# Designing a minibinder against a polymer-forming cytoskeletal protein

The target is a polymer-forming cytoskeletal protein from Desulfovibrionaceae.

Target sequence: MARDEINAFLGAGTNYHGKLHFQGAVRIDGNFQGEVVSEGTLVIGQDAVVDGQVKVGQLVLSGRIKGEVEAKNKVVLHKTANLQGNIRTPVLVVEEGAVLEGELVMGSLDTVASVKPQKDSDQS

Starting minibinder: DEEVEEVVEGIVFRKNGSFELNAAAMKRIMERGEREGERRMKRIIARWMKRRGKYRLKFKFKFKSQ

Computed backbone of the complex, before any changes:
């Protein structure tokens, strides 16, 4: 078991809908729909499916995410990872085989109505 | 963690077959536009994969400038 830092574990075959808040590290091997919020590390196992929003310090993905990911420090996509949606992170590590489809932002993610046609500060 | 094999324009390639992108490297690569930056980055990554005997990268993404 490579979970010597894992504080909690949502095992394979589980189905969860809701909002998960945690400190430290959590591993999900089941199905999750909703929002995950932490300053810590979320580990998503190879057979896990997460649908919704993930706002964490670090994400380590081997399974599938559909939705939005914001990682304060780092996202790691292992070879079996499949991420569909938007990612905002300062650091992205990708293993050969990983799939990312969507938008990658390594700065500010502008998800509101985008009333500004150009956001790159222009000359301001 | 994994030993670094090569750094090309700020993209870190490791001996375990992974690569790393960071905000500074992305900003620099994208200075001449999102389409050209994406094409250049894909070319750099593809060249790395070819030298390791790997044939394909299943990675699709789109960048947004700040």
């Amino acid at each position: 078991m490579a979970r010597d830092e894992i504080n909690a574990f949502l095992g394979a075959g589980t189905n969860y809908h809701g909002k998960l808040h945690f400190q430290g590290a959590v591993r999900i091997d089941g199905n999750f729909q909703g929002e995950v919020v932490s300053e810590g590390t979320l580990v998503i196992g190879q057979d896990a499916v997460v649908d919704g929003q993930v706002k964490v310090g670090q994400l380590v993905l081997s399974g599938r995410i559909k939705g939005e990911v914001e990682a304060k420090n780092k996202v790691v996509l292992h070879k079996t990872a499949n991420l569909q949606g938007n990612i905002r992170t300062p650091v992205l590590v990708v293993e050969e085989g990983a799939v990312l489809e969507g938008e990658l932002v390594m700065g500010s993610l502008d998800t509101v109505a985008s009333v500004k046609p150009q956001k790159d500060s222009d000359q301001s | 963690d994994e030993e670094v094999e090569e750094v090309v324009e700020g993209i870190v390639f490791r001996k375990n077959g992974s690569f790393e992108l960071n905000a500074a490297a992305m900003k620099r690569i994208m200075e001449r536009g999102e389409r050209e930056g994406e094409r250049r980055m894909k070319r750099i990554i593809a060249r790395w994969m070819k030298r390791r005997g790997k044939y394909r990268l299943k990675f699709k993404f789109k960048f947004k400038s700040q």

All structures and binding effects described here are computed, and none has been measured.

## Step 1: p.Phe61Arg

The edit p.Phe61Arg is predicted to impair binding. Phe61, on the binder's C-terminal strand, lies against target Leu100, whereas arginine sits by target Gly102 and Glu103. Binder Tyr55 reaches target Glu96, but the backbone hydrogen bonds from binder Lys60 to Leu100 and Lys62 to Leu104 disappear. Giving up a hydrophobic contact seems to loosen the strand pairing, and the starting design remains the current lead.

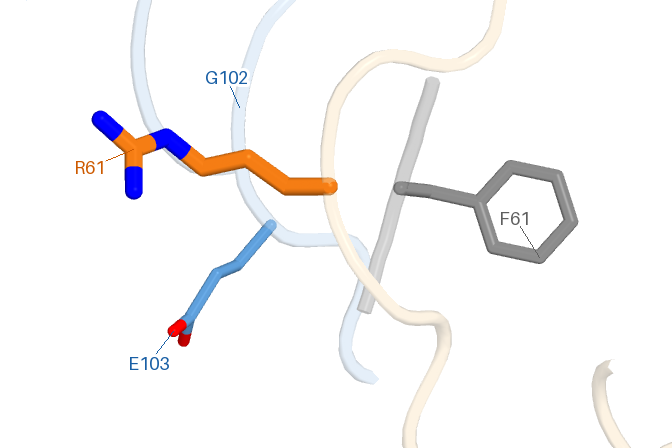
The p.Phe61Arg site near target Gly102 and Glu103, with the old binder overlaid on the new pose, the old side chain gray, the new one orange and target residues blue. Here and below, any dashes link polar atoms that lie close in one sampled model; some don't hold up in repeat predictions, and the text doesn't count them.

## Step 2: p.Phe63Trp

With p.Phe63Trp, predicted affinity is higher. Phe63 rests on target Leu104, but the larger indole lies over Met106 and Gly107, and the binder repositions. Its Lys58 and Lys60 now make backbone hydrogen bonds to target Gly102 and Leu104, respectively, and its Phe59 meets Leu104, suggesting that the strand slides by about two residues.

The new arrangement apparently outweighs the loss of the links from binder Lys60 and Phe61 to Leu100, and of the salt bridge from binder Lys64 to Glu103. This variant becomes the current lead.

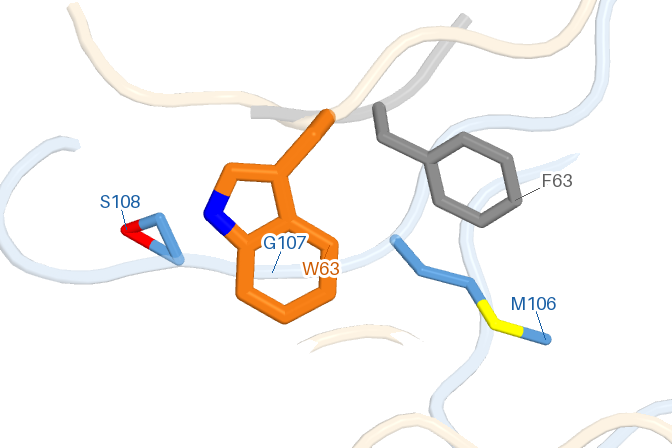
The p.Phe63Trp site beside target Met106, Gly107 and Ser108, with the old binder overlaid on the new pose.

## Step 3: p.Arg52Ile

The p.Arg52Ile variant is a much poorer predicted binder. Arg52, in the binder's second helix, only grazes target Glu96, and isoleucine finds no lasting partner. The binder moves, picking up contacts with target Glu96, Val99 and Val94, but its Leu57 leaves Val94 and its Lys58 loses backbone bonds to Leu100 and Gly102. A positive charge near Glu96 may help hold the alignment, though so light a contact hardly explains the size of the drop.

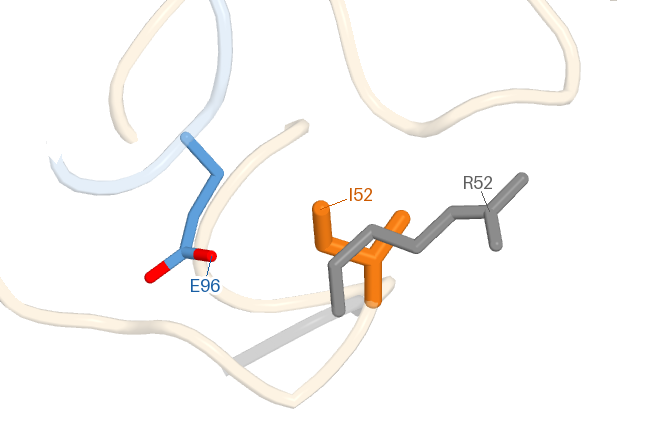
The p.Arg52Ile site and target Glu96, with the old binder overlaid on the new pose.

## Step 4: p.Leu21Ile

The edit p.Leu21Ile is predicted to improve binding. Position 21 lies on the binder's other interface strand, and both residues make a backbone hydrogen bond to target Leu92. Isoleucine adds a side-chain contact with target Met106, while binder Met26 settles against Leu104. Beta-branched residues suit strands, and this one probably fits the hydrophobic patch more snugly. Ile21 joins Trp63 in the current lead.

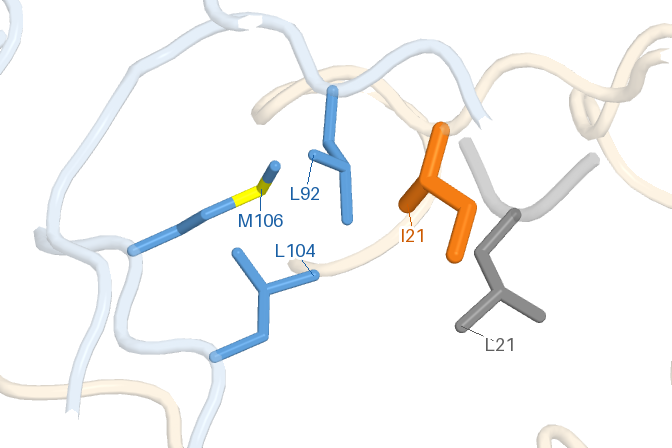
The p.Leu21Ile site among target Leu92, Leu104 and Met106.

## Step 5: p.Trp63Gln

Predicted affinity falls sharply with p.Trp63Gln. The tryptophan covers target Met106, Gly107 and Ser108, none of which glutamine holds on to. Farther along the strand, binder Arg56 leaves target Val99, Leu57 leaves Leu100, and Lys58 loses its backbone bond to Gly102. The broad ring seems to anchor the whole strand in a way that a flexible amide cannot.

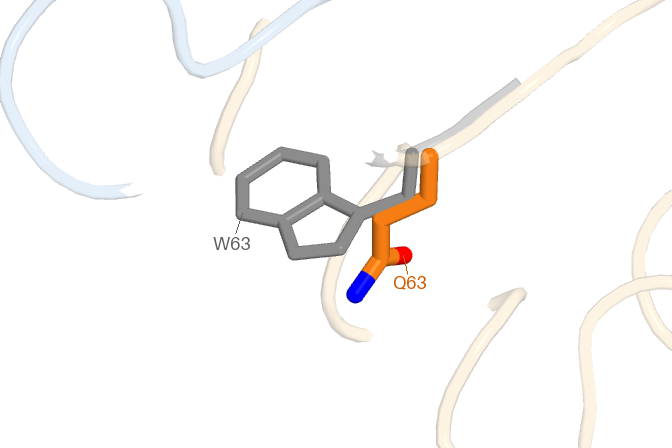
The p.Trp63Gln site, with the old binder overlaid on the new pose and no target residue near enough to draw.

## Step 6: p.Ile21Glu

The edit p.Ile21Glu is predicted to be very harmful. Isoleucine pairs with the backbone of target Leu92 and touches Met106, but the glutamate variant cannot be placed reliably on the target, so its contacts are unknown. A likely cause is the cost of burying a carboxylate among hydrophobic side chains.

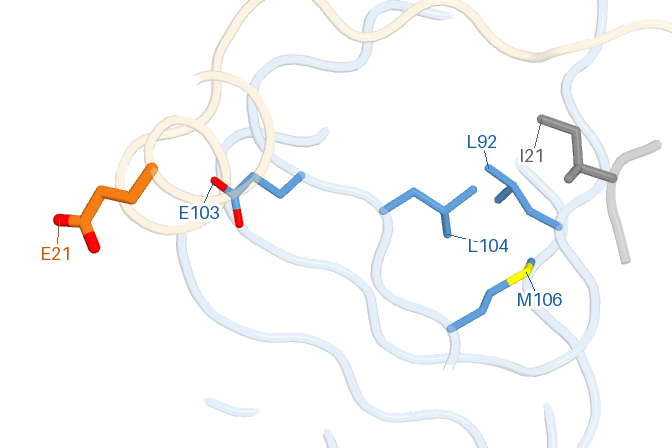
The p.Ile21Glu variant overlaid on the earlier design's pose, near target Leu92, Glu103, Leu104 and Met106.

## Step 7: p.Leu57Phe

The p.Leu57Phe edit gives a poorer predicted binder. Leu57, near the start of the binder's C-terminal strand, rests against target Leu100. Phenylalanine meets Val94 and Ala98 instead, and neighboring binder Arg56 loses touch with target Val99. Hydrophobicity alone appears insufficient here, perhaps because the rigid ring cannot fit where leucine does.

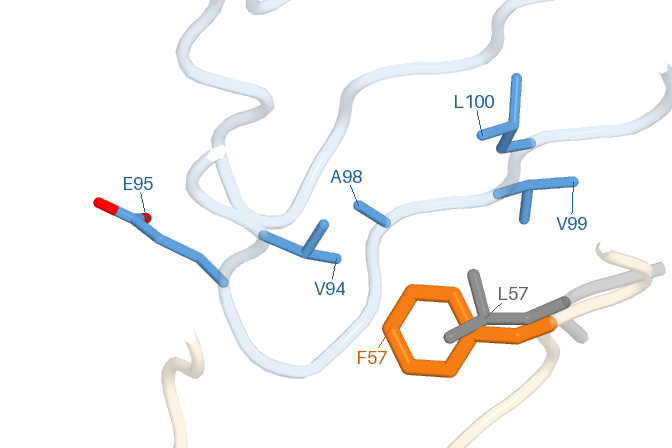
The p.Leu57Phe site among target Val94, Ala98, Val99 and Leu100.

## Step 8: p.Gln66Met

The edit p.Gln66Met is predicted to be harmless, with no clear benefit. At the binder's C-terminus, glutamine brushes target Ser108, and methionine makes similarly faint contact with Val105, Ser108 and Leu109. Neither side chain seems buried enough to matter, and the current lead keeps Gln66.

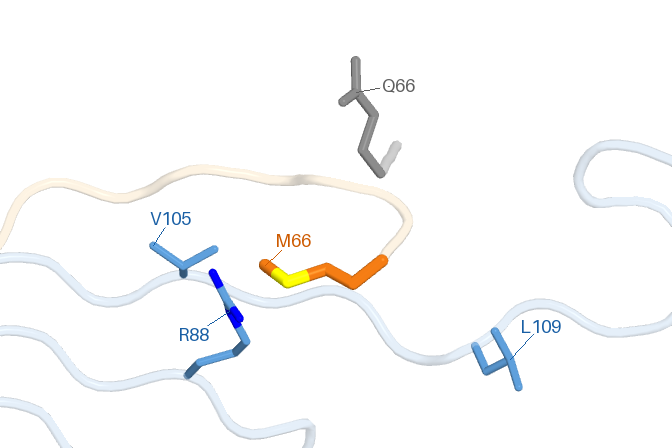
The p.Gln66Met site near target Arg88, Val105 and Leu109.

## Step 9: p.Phe59Met

Binding is predicted to improve with p.Phe59Met. Both residues reach from the binder's C-terminal strand to target Leu100 and Leu104, so the contacts do not explain the gain. Flexible methionine may simply adapt better to the space between the leucines. The edit is carried forward, giving a current lead with Ile21, Met59 and Trp63.

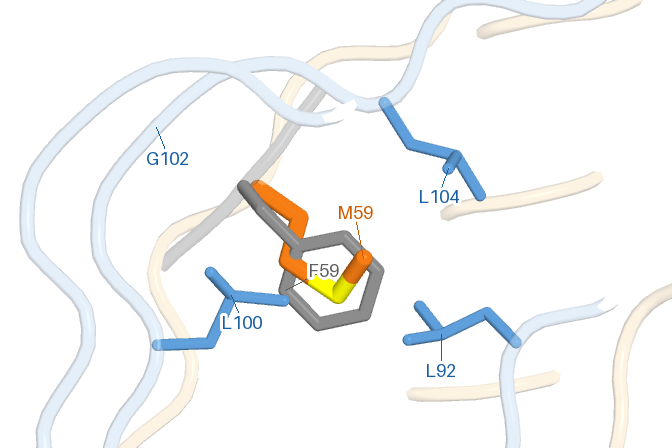
The p.Phe59Met site among target Leu92, Leu100, Gly102 and Leu104.

## Step 10: p.Phe61Lys

Predicted affinity is far lower with p.Phe61Lys. In the current lead, Phe61 lies against target Leu104, whereas lysine has no consistent partner. The binder shifts: its Ile21 and Met26 leave Leu104, and its Met59 leaves Leu100. New links from binder Ala23 to Gly107, Trp63 to Leu104 and Gln66 to Met106 do not compensate. As with arginine in step 1, a charged side chain seems ill suited to this hydrophobic face.

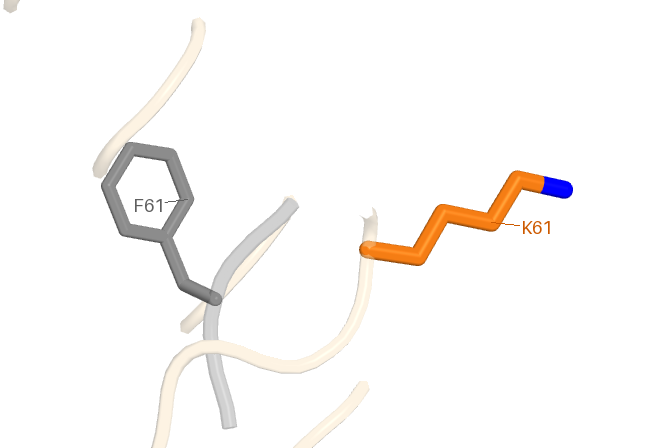
The p.Phe61Lys site, with the old binder overlaid on the new pose and no target residue within drawing range.

## Step 11: p.Ala23Tyr

The edit p.Ala23Tyr is predicted to be harmful. Ala23, in the binder's first helix, makes a backbone hydrogen bond to target Pro90 and touches Met106. Tyrosine keeps the bond but trades Met106 for contacts with Pro90, Gly107 and Ser108. Binder Lys62 gains target Val105, while Trp63 loses Ser108, so the tyrosine may be competing for the surface that the tryptophan uses.

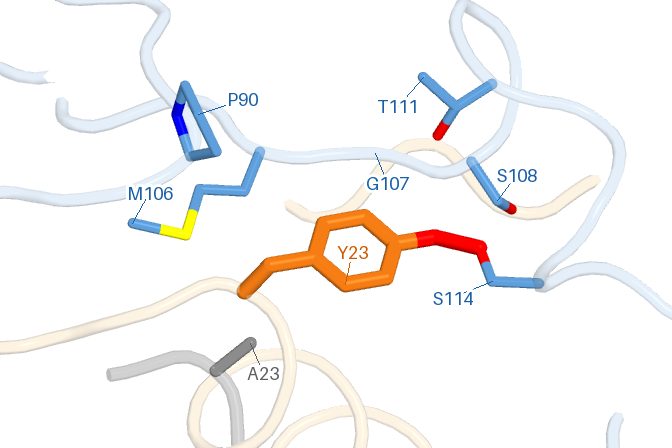
The p.Ala23Tyr site beside target Pro90, Met106, Gly107 and Ser108.

## Step 12: p.Trp63Tyr

The p.Trp63Tyr variant is a poorer predicted binder. Tyrosine retains the tryptophan's contacts with target Met106 and Gly107 but not Ser108. Binder Ala23 gains contact with target Pro90, and Ile21 loses Leu104. Taken with the phenylalanine and glutamine results, this suggests that a single ring does part of the job and the larger indole does it best.

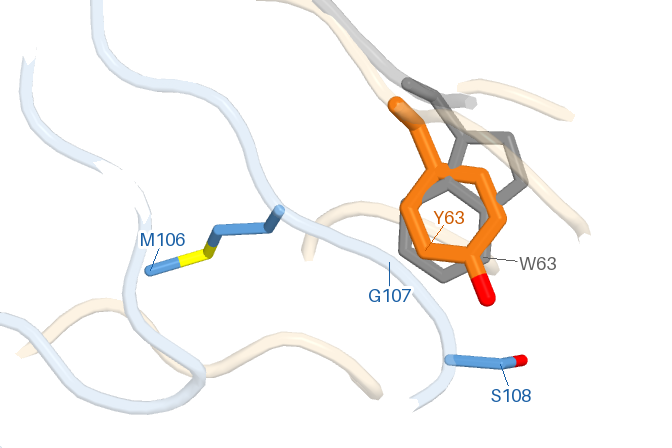
The p.Trp63Tyr site against target Met106, Gly107 and Ser108.

## Step 13: p.Lys60Arg

Predicted affinity is essentially unchanged by p.Lys60Arg. Either residue on this binder strand makes backbone hydrogen bonds to target Gly102 and Leu104 and lies alongside Glu103. Both offer a long, positive side chain to an acidic neighbor, which probably makes them interchangeable. Lys60 stays.

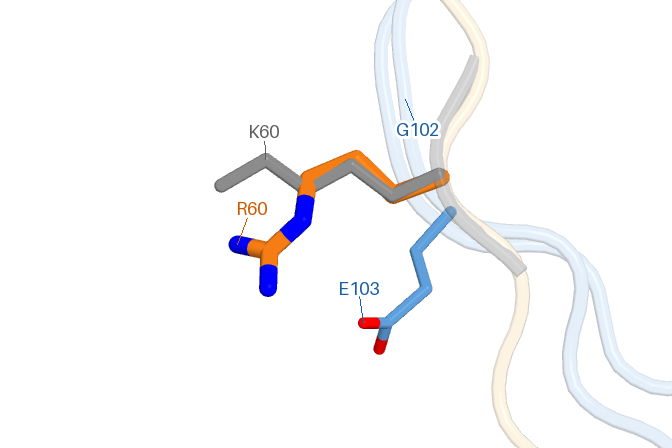
The p.Lys60Arg site next to target Gly102 and Glu103.

## Step 14: p.Gly17Arg

The edit p.Gly17Arg is predicted to impair binding. Gly17, on the same binder strand as Ile21, only skims target Val94, Glu95 and Glu96. Arginine engages Glu96 closely, with a backbone hydrogen bond and a salt bridge, but binder Leu57 loses target Val94. An exposed ion pair may be worth less than that hydrophobic contact, or the backbone may need glycine's flexibility here.

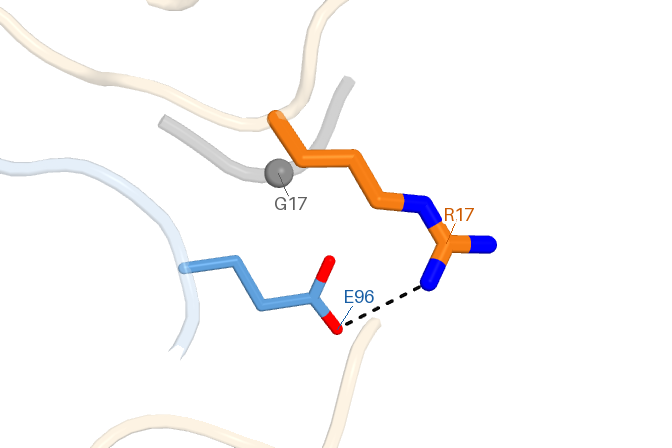
The p.Gly17Arg site and target Glu96.

## Step 15: p.Phe19Asn

With p.Phe19Asn, predicted affinity drops steeply. Phe19, on that same strand, both pairs with the backbone of target Val94 and presses against the valine. Asparagine keeps only the hydrogen bond. Binder Lys54 also leaves target Glu96, and Lys64 loses its backbone bond to Ser108. Strand pairing apparently needs hydrophobic support that a small polar residue cannot supply.

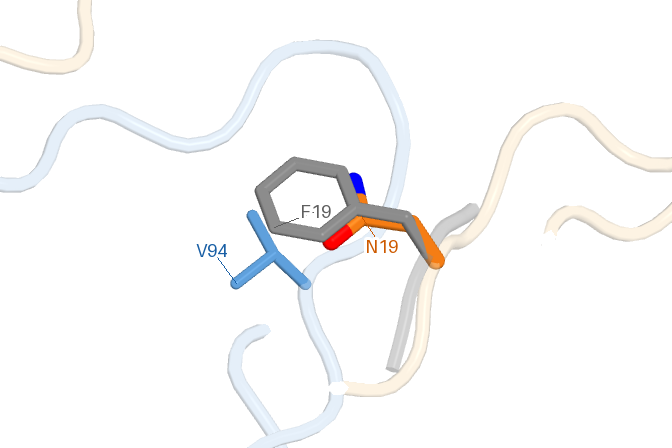
The p.Phe19Asn site and target Val94.

## Step 16: p.Lys54Arg

The edit p.Lys54Arg is predicted to be neutral. Lys54, in the loop before the binder's C-terminal strand, touches target Glu96 and makes a backbone hydrogen bond to Gly97. Arginine approaches both only loosely. These particular contacts may contribute little, or the retained charge may suffice. The current lead keeps lysine.

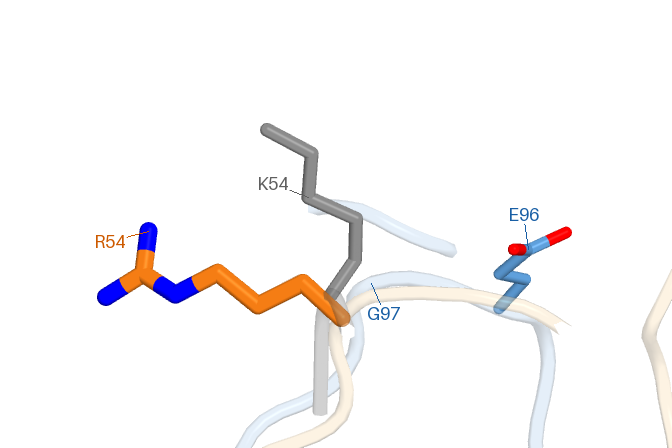
The p.Lys54Arg site near target Glu96 and Gly97.

## Step 17: p.Tyr55Phe

The p.Tyr55Phe variant is about as good a predicted binder as the current lead. From the same binder loop, either ring lies across target Val94, Glu95 and Glu96. The hydroxyl therefore looks dispensable, but removing it brings no gain, and Tyr55 is retained.

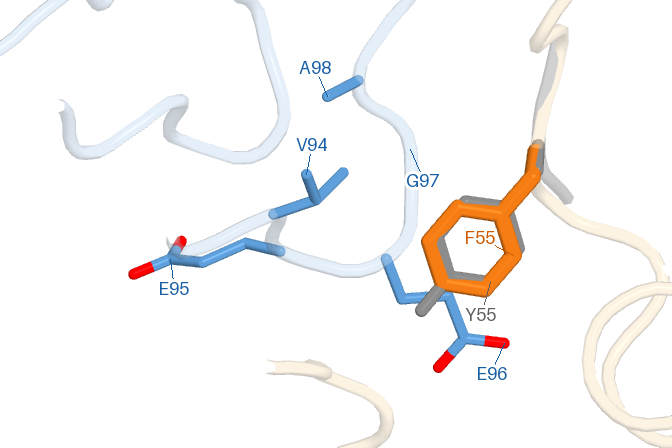
The p.Tyr55Phe site along target Val94, Glu95 and Glu96.

## Step 18: p.Leu57Glu

The edit p.Leu57Glu is predicted to impair binding severely. Leucine now contacts both target Val94 and Leu100, and glutamate holds neither. Binder Arg56 loses its backbone bond to Leu100, Tyr55 leaves Glu96, and Ile21 leaves Leu104. Together with step 7, this suggests a site that needs both nonpolar chemistry and a leucine-like shape.

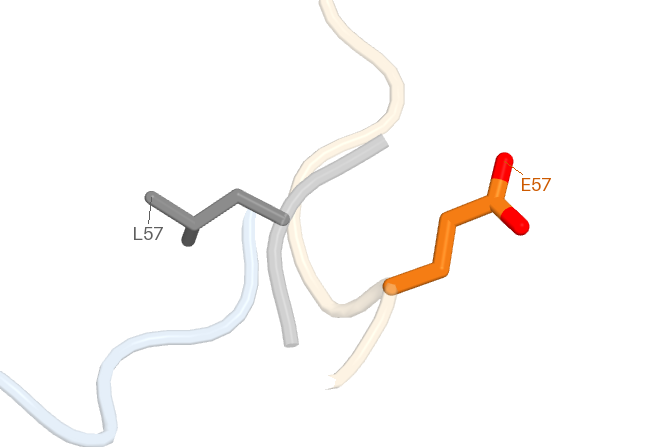
The p.Leu57Glu site, with the old binder overlaid on the new pose and no target residue close enough to show.

## Step 19: p.Arg52Gln

Predicted affinity is lower with p.Arg52Gln. In the current lead, Arg52 reaches from the binder's second helix to form a salt bridge with target Glu96, which neutral glutamine merely grazes. Isoleucine also fares poorly here, so the positive charge probably matters, and Arg52 stays.

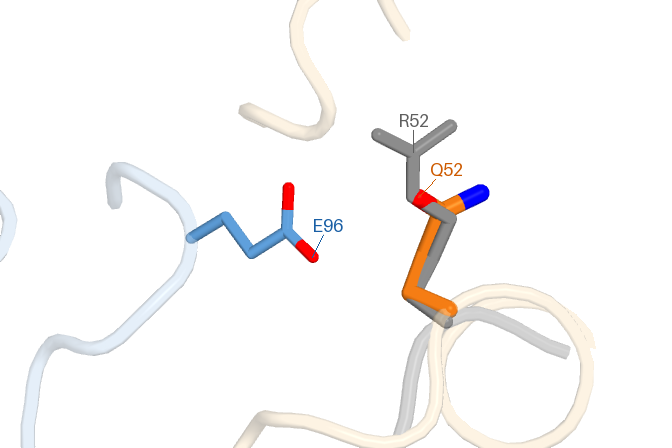
The p.Arg52Gln site and target Glu96.

## The resulting design: p.Leu21Ile + p.Phe59Met + p.Phe63Trp

The best design of the run is the lead reached in step 9. It is a far better predicted binder than the starting design, and its interface is modelled with confidence.

Final minibinder: DEEVEEVVEGIVFRKNGSFEINAAAMKRIMERGEREGERRMKRIIARWMKRRGKYRLKMKFKWKSQ

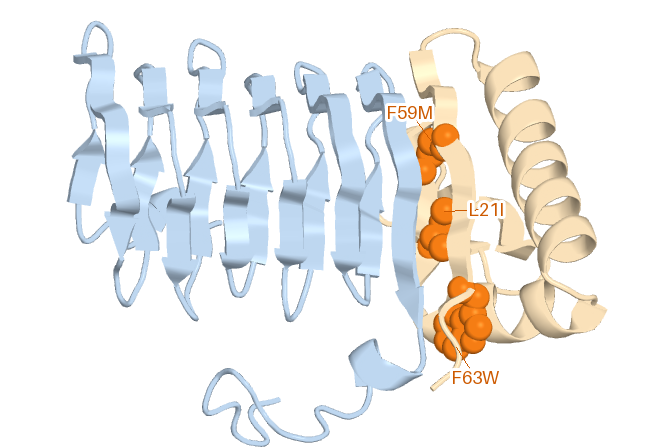
The whole final complex, with the target pale blue, the binder pale orange and the side chains changed by p.Leu21Ile + p.Phe59Met + p.Phe63Trp as orange spheres.

## What this target wants from a binder

The predictions favor a binder that pairs its backbone with two target segments. Binder Phe19, Ile21 and Ala23 bond to target Val94, Leu92 and Pro90, while the even-numbered binder residues from Arg56 to Lys64 follow target Leu100 through Ser108.

Hydrophobic side chains appear to secure that pairing by covering target Val94, Leu100, Leu104 and Met106, and their shape matters. The preferred binder residues among those tried are phenylalanine at 19 and 61, isoleucine at 21, leucine at 57 and methionine at 59. At 63, tryptophan is favored, spanning target Met106 to Ser108, and nearby position 23 does better with alanine than with tyrosine.

Around this core, the predictions favor a positive charge at binder position 52, facing target Glu96. They tolerate lysine or arginine at 54 and 60, tyrosine or phenylalanine at 55, and glutamine or methionine at 66.

The edits to avoid are above all charged or polar residues at binder positions 19, 21, 57, 61 and 63, followed by added bulk at 17, 23 and 57. A new contact, even a salt bridge, can come with lower predicted affinity when existing hydrophobic contacts are lost.